# Designing a minibinder for a PIN family toxin

An isoleucine projects from a loop of our target, a putative PIN family toxin of a toxin-antitoxin system from Aphanizomenonaceae. Nearby lies a stretch of aromatic and positively charged residues.

Target sequence: MDELRFVVDTNILVSAVLIKSSIPDVAFKKARSLGIILFSDATFQELQEILNRSKFDKYISVSIRTQFLAKFKLESEETEIVKMIKECRDPKDDKFLEVAINGNATHIITGDKDLLELHPFQGVDIITATQFLEIFSV

Starting minibinder, 66 residues: GRFLRMSPLELAEYFIERIVELESEGSFEKFKPKLKPLMNAVYRGTATEADLEAFEKELMETIAAQ

Folding the sequences together gives this model.
């Protein structure tokens, strides 16, 4: 594999921010060190909406969440969506397939069973954070 | 069980919402670091409903004693 290109599910990214050094956090940081993280306007807006919920304010500061969002957008590659995908039982998850296809992803990292059941999708490996770490820890 | 039918993010949010109800720094510092190993077991698929119930019970009892 010459170039690794990753779509990371919003719930993995939120979990990474909420619980530092958890499996999602370790997986995200490893993926970023190995290759390129991809996003679209739609997936970034979803991440931003969830992380800005005030229910997290007492647990993790607004400043930390804001810094994560800024760094993510700076260090990741934005993908323009020209090919639309309608494959998931829950249409809201189609956006991750759209990023993957339009951005030429090699992998999607997700815990979503609806996405995982589509593996492999048009040459894209769809795996959990735990599976990703098992594969790339060597 | 109830907890293992929840998504991992829903579980984390549920426990975080309870942990922020802790009024003392001592209680907060007791429970906050326990969340990581518990949730890692969830992500690995090795967590049992009993593990999650035991954590919740101790947390809710501490909140109730405040």

That isoleucine is the target's Ile19. Binder helix 2 covers it and target Ile23, while helix 1 lies against target Leu18, Lys55, Phe56 and Tyr59. All structures and binding effects here come from prediction, not laboratory measurement. Each trial is compared with the working design, the best so far.

## Trial 1

A12L/K36V/K57E in the binder is expected to raise affinity for the target. Binder Ala12 only grazes target Ile19, whereas Leu12 rests against Ser15, Leu18 and Ile19. On helix 2, Val36 keeps the lysine's contact with target Ile19 but leaves Ser21 and Ser22. Position 57, on helix 3, has no lasting contact. Fuller hydrophobic packing is a plausible cause, though no substitution is isolated. All three enter the working design.

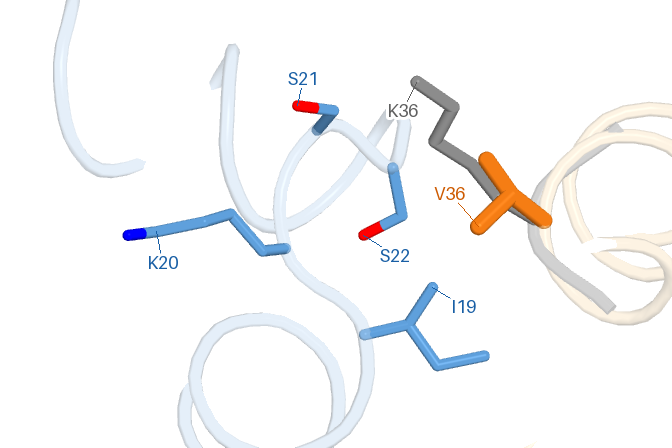
K36V beside target Ile19, Ser21 and Ser22, with the old side chain gray, the new one orange and target residues blue. Throughout, dashed lines are the polar contacts of just the one model drawn; the text goes by what most predictions agree on, which may be fewer bonds.

## Trial 2

For V36A/R44E, the predicted direction of binding is downward. Shortening binder Val36 nearly removes its contact with target Ile19. Binder Glu44 still lies against target Ile23, but reverses the charge. Either change could be responsible, and neither is kept.

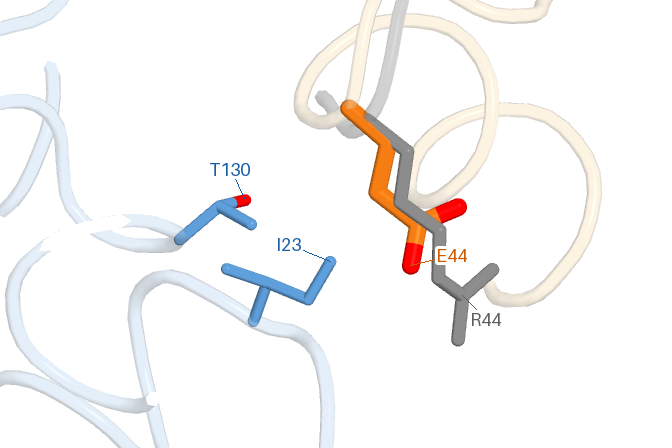
R44E near target Ile23 and Thr130.

## Trial 3

Computationally, the binder carrying P33A/P37E/A41K binds more favorably than the working design. None of these helix 2 positions steadily touches the target, before or after. Proline interrupts helical hydrogen bonding, so removing two may steady the helix. Elsewhere, binder Leu9 gains target Ile50, while binder Leu12 loses target Leu18. All three substitutions are carried forward.

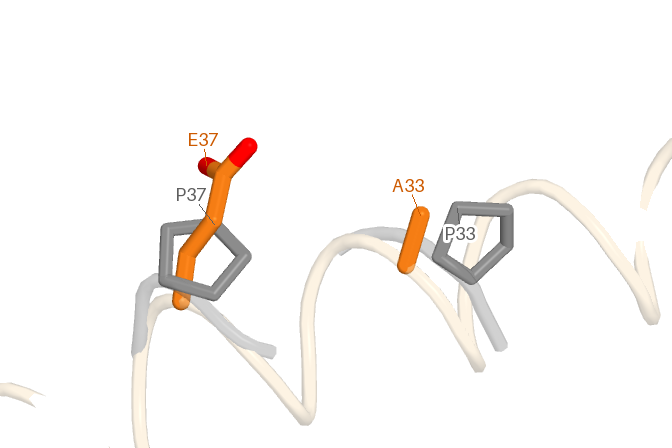
P33A/P37E, with no target residue close enough to draw.

## Trial 4

For this binder, L12F/F28M/K32Y is predicted to hinder binding severely. Binder Phe12 trades target Ser15 for Leu18. On helix 2, both Met28 and Tyr32 give up contact with target Tyr59, and the binder shifts position. The new rings may fit poorly, or uncovering Tyr59 may be costly. The set is dropped.

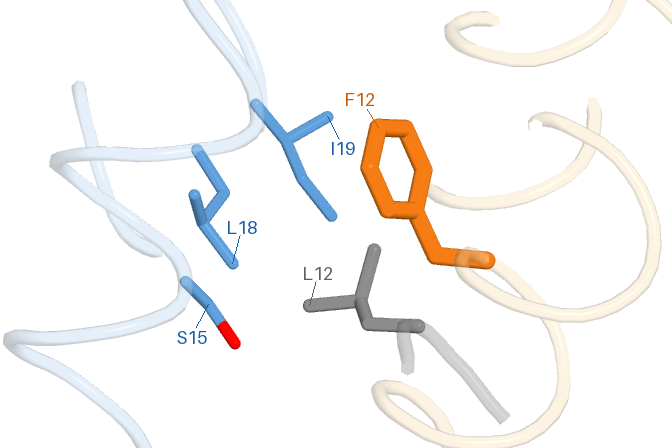
L12F beside target Ser15, Leu18 and Ile19.

## Trial 5

L9Y/L12A is expected to lower affinity sharply. On helix 1, Tyr9 retains the leucine's target partners, Asn11, Val14 and Ile50. Binder Ala12, however, loses target Ser15 and scarcely reaches Ile19, making position 12 the likelier cause. Both leucines stay.

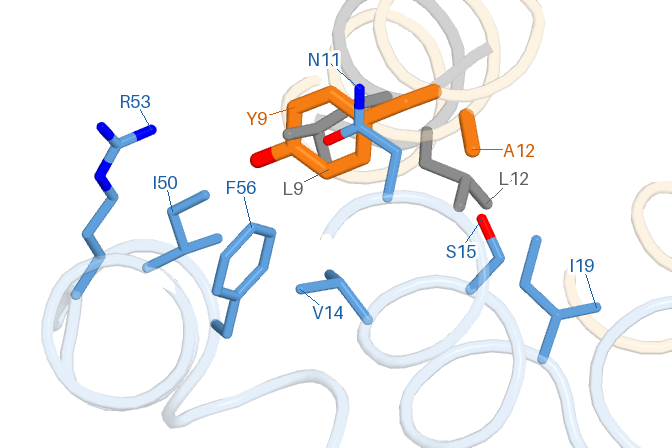
L9Y/L12A among target Asn11, Val14, Ser15, Ile19 and Ile50.

## Trial 6

With I16M/E17D/R44S, predicted binding moves steeply downward. Ile16 on helix 1 spans target Leu18, Phe56 and Tyr59, but methionine holds only Tyr59. Binder Asp17 moves its salt bridge from target Lys55 to Lys58 and hydrogen bonds to Tyr59, while binder Ser44 hardly reaches target Ile23. Lost packing on both helices may outweigh the new polar contacts. Nothing is kept.

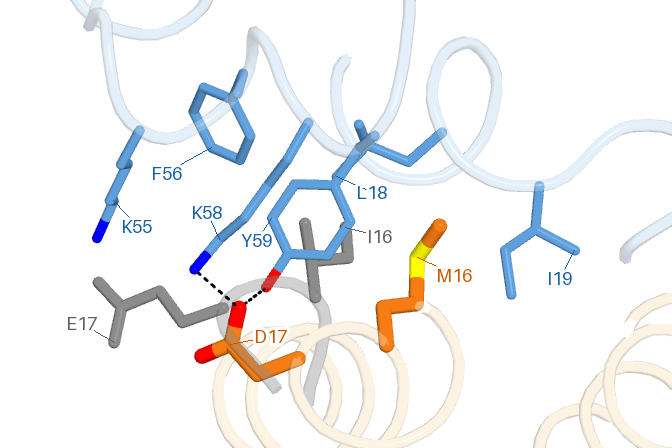
I16M/E17D facing target Leu18, Lys55, Phe56, Lys58 and Tyr59.

## Trial 7

Computationally, the E13Q/R44F binder binds far less favorably than the working design. Glu13 on helix 1 forms salt bridges with target Arg53 and Lys55. Neutral glutamine keeps the packing but replaces those bridges with a hydrogen bond to Arg53. Binder Phe44 adds target Thr130 to Ile23, while binder Tyr43 loses its backbone hydrogen bond to Thr130. Lost charge pairing is a reasonable suspect. The pair is discarded.

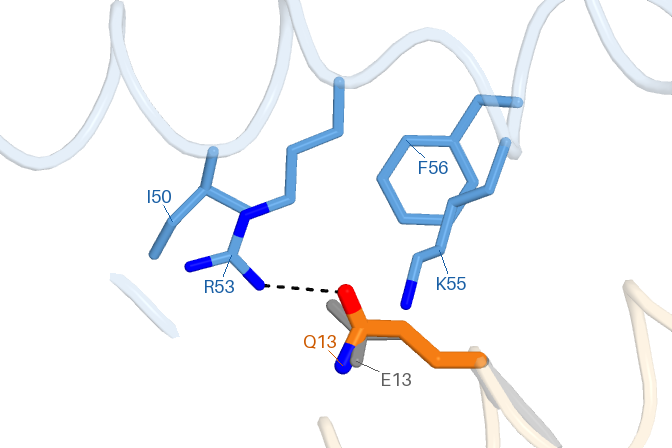
E13Q beside target Arg53, Lys55 and Phe56.

## Trial 8

For this binder, F28M/K32R/L38I is predicted to be roughly binding-neutral. Binder Met28 loses target Tyr59, but binder Arg32 stays against that tyrosine and adds a hydrogen bond to its backbone, perhaps compensating. Position 38 on helix 2 remains outside the interface. The working design is unchanged.

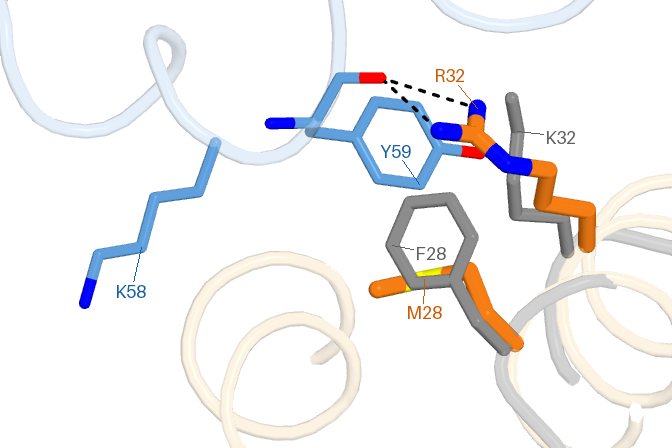
K32R/F28M near target Lys58 and Tyr59.

## Trial 9

L9I/E17F/Y43W is expected to lower affinity. Binder Ile9 loses target Val14 and Ile50. Binder Phe17 lies against target Lys55 and Phe56 but cannot form a salt bridge. On helix 2, Trp43 still covers target Ile23 and Pro24, yet lacks the tyrosine's hydrogen bond to Ser15. Each loss could contribute, and none of the substitutions is adopted.

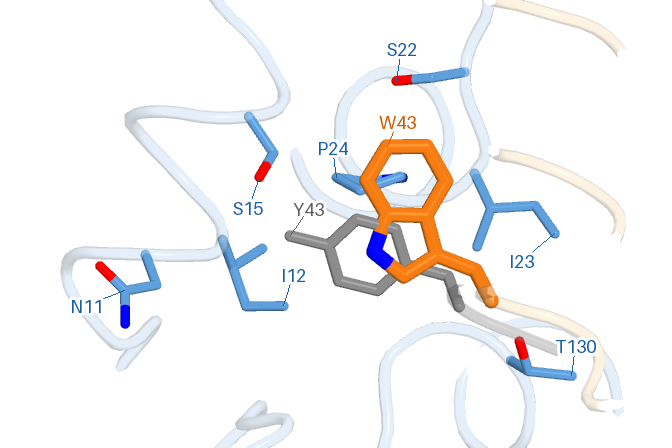
Y43W among target Ser15, Ile23, Pro24 and Thr130.

## Trial 10

With L9F/E17D, predicted binding stays about level. Binder Phe9 retains target Asn11 and Val14, though not Ile50. Binder Asp17 this time preserves the salt bridge to target Lys55, suggesting that a shorter acid can serve. The working design stays as it is.

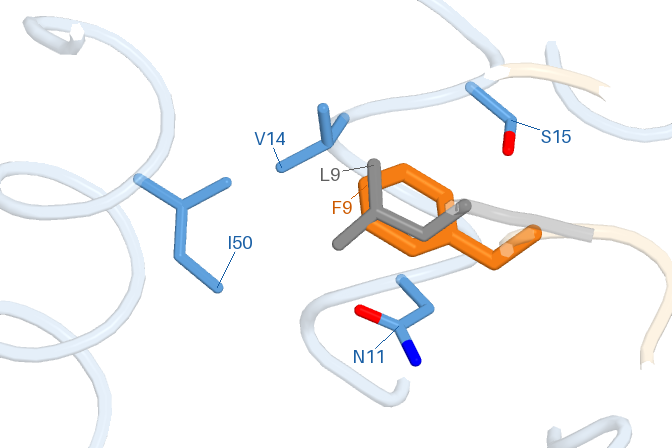
L9F near target Asn11, Val14 and Ile50.

## Trial 11

Computationally, the binder carrying G1Q/L52F binds more favorably than the working design. Neither the binder's first residue nor position 52 on helix 3 makes lasting target contact in either form. Binder Leu12 regains target Leu18 and binder Leu9 loses target Asn11, but these contacts do not clearly explain the gain. Both substitutions are carried forward.

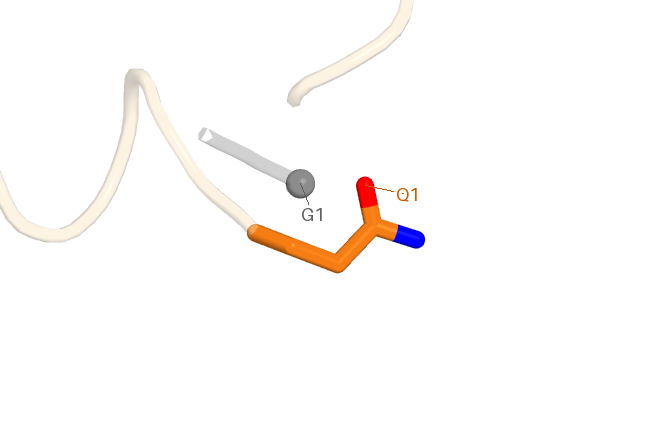
G1Q, with no target residue near enough to show.

## Trial 12

For this binder, L12A/F28M/K30E is predicted to hinder binding greatly. Binder Ala12 keeps target Ile19 but loses Ser15 and Leu18. Binder Met28 leaves target Tyr59, and position 30 on helix 2 stays off the interface. Since F28M is tolerated in trial 8, albeit alongside Arg32, suspicion falls mainly on the alanine. The set is dropped.

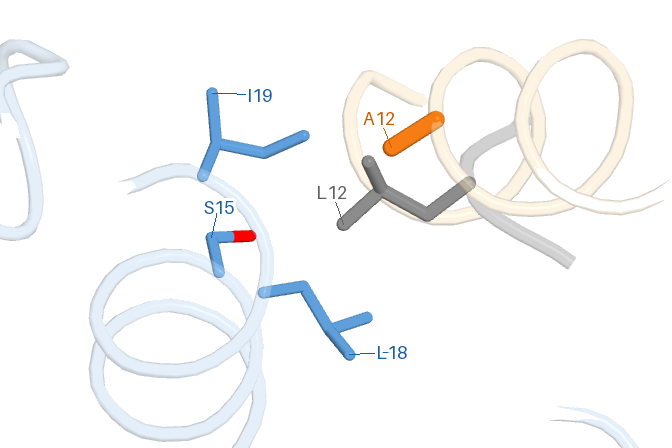
L12A beside target Ser15, Leu18 and Ile19.

## Trial 13

L12N/E17M/I19F is expected to lower affinity sharply. No reliable bound arrangement emerges, so the new contacts are unknown. Chemically, binder Asn12 brings a polar group to a largely hydrophobic patch, Met17 removes a charge partner of target Lys55, and phenylalanine enlarges the binder's own Ile19, which rests on target Tyr59. None is kept.

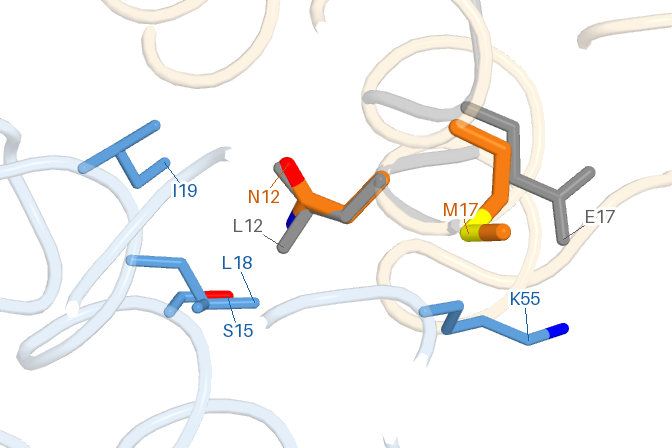
L12N/E17M laid onto the earlier design's pose, near target Ser15, Leu18, Ile19 and Lys55.

## Trial 14

For E17N/L35F/M39F, the predicted direction is steeply downward. Binder Asn17 loses the salt bridge to target Lys55. On helix 2, Leu35 and Met39 both press against target Ile19; Phe39 maintains that contact, but Phe35 only brushes it. Lost charge and poorly fitting bulk may both matter. The working design stands.

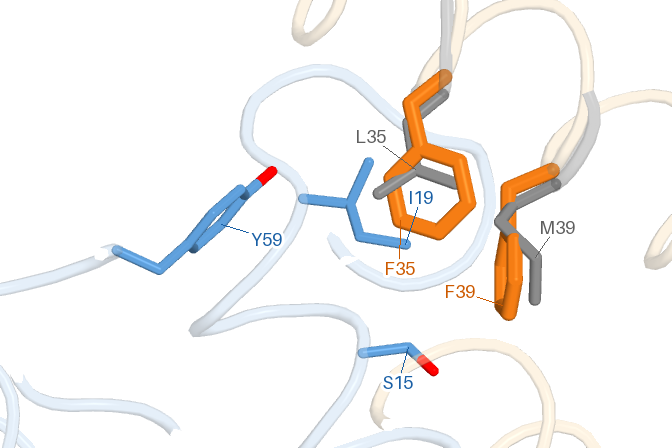
M39F/L35F around target Ser15, Ile19 and Tyr59.

## Trial 15

Computationally, the L9E/E17P/V36L binder binds far less favorably than the working design. Its placement is too uncertain to read contacts. Binder Glu9 puts charge where leucine meets target Ile50, and binder Leu36 adds bulk where valine meets target Ile19 and Ser22. Binder Pro17 removes a salt-bridging acid and may distort helix 1. All are discarded.

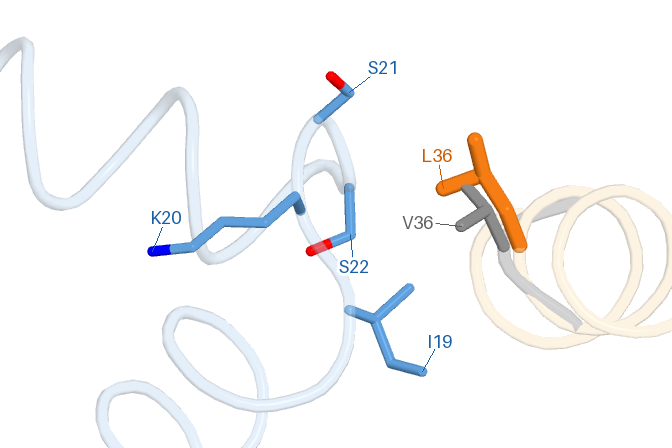
V36L near target Ile19, Lys20, Ser21 and Ser22.

## Trial 16

For this binder, N40D/Y43H/A50E is predicted to hinder binding. On helix 2, Asp40 preserves the asparagine's hydrogen bond to the backbone of target Ile23. Position 50 on helix 3 remains out of contact. Binder His43 keeps target Ile23 and Pro24 but loses both packing and hydrogen bonding with Ser15, the most visible explanation. The set is not adopted.

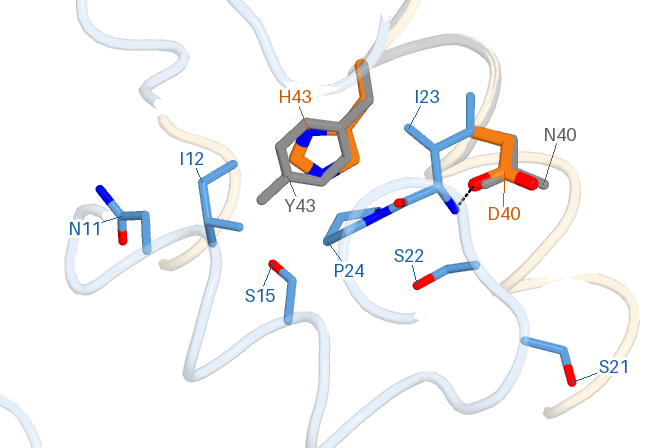
Y43H/N40D beside target Ser15, Ser22, Ile23 and Pro24.

## What this target wants

The best design comes from trial 11 and is predicted to bind far better than the start. It carries G1Q/A12L/P33A/K36V/P37E/A41K/L52F/K57E.

Final sequence: QRFLRMSPLELLEYFIERIVELESEGSFEKFKAKLVELMNKVYRGTATEADFEAFEEELMETIAAQ

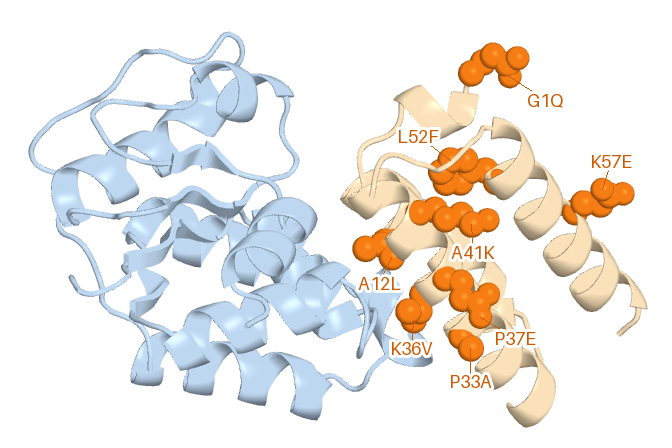
The final complex, with the target pale blue, the binder pale orange and side chains that differ from the start as orange spheres.

The predictions favor medium-sized hydrophobic side chains around target Ile19, supplied by binder Leu12, Leu35, Val36 and Met39, with binder Ile16 spanning target Leu18, Phe56 and Tyr59. They favor acids at binder positions 13 and 17, facing the target's Arg53 and Lys55 patch, and a tyrosine at 43 that covers target Ile23 and Pro24 while hydrogen bonding to Ser15. Positions outside the interface also count, and the favored helix 2 lacks prolines at 33 and 37.

Designs fare worse in prediction when they replace binder Leu12 or Tyr43, neutralize either acid, or bring aromatic rings to positions 32, 35 and 39. Because every trial combines substitutions, each preference for a single position remains an inference.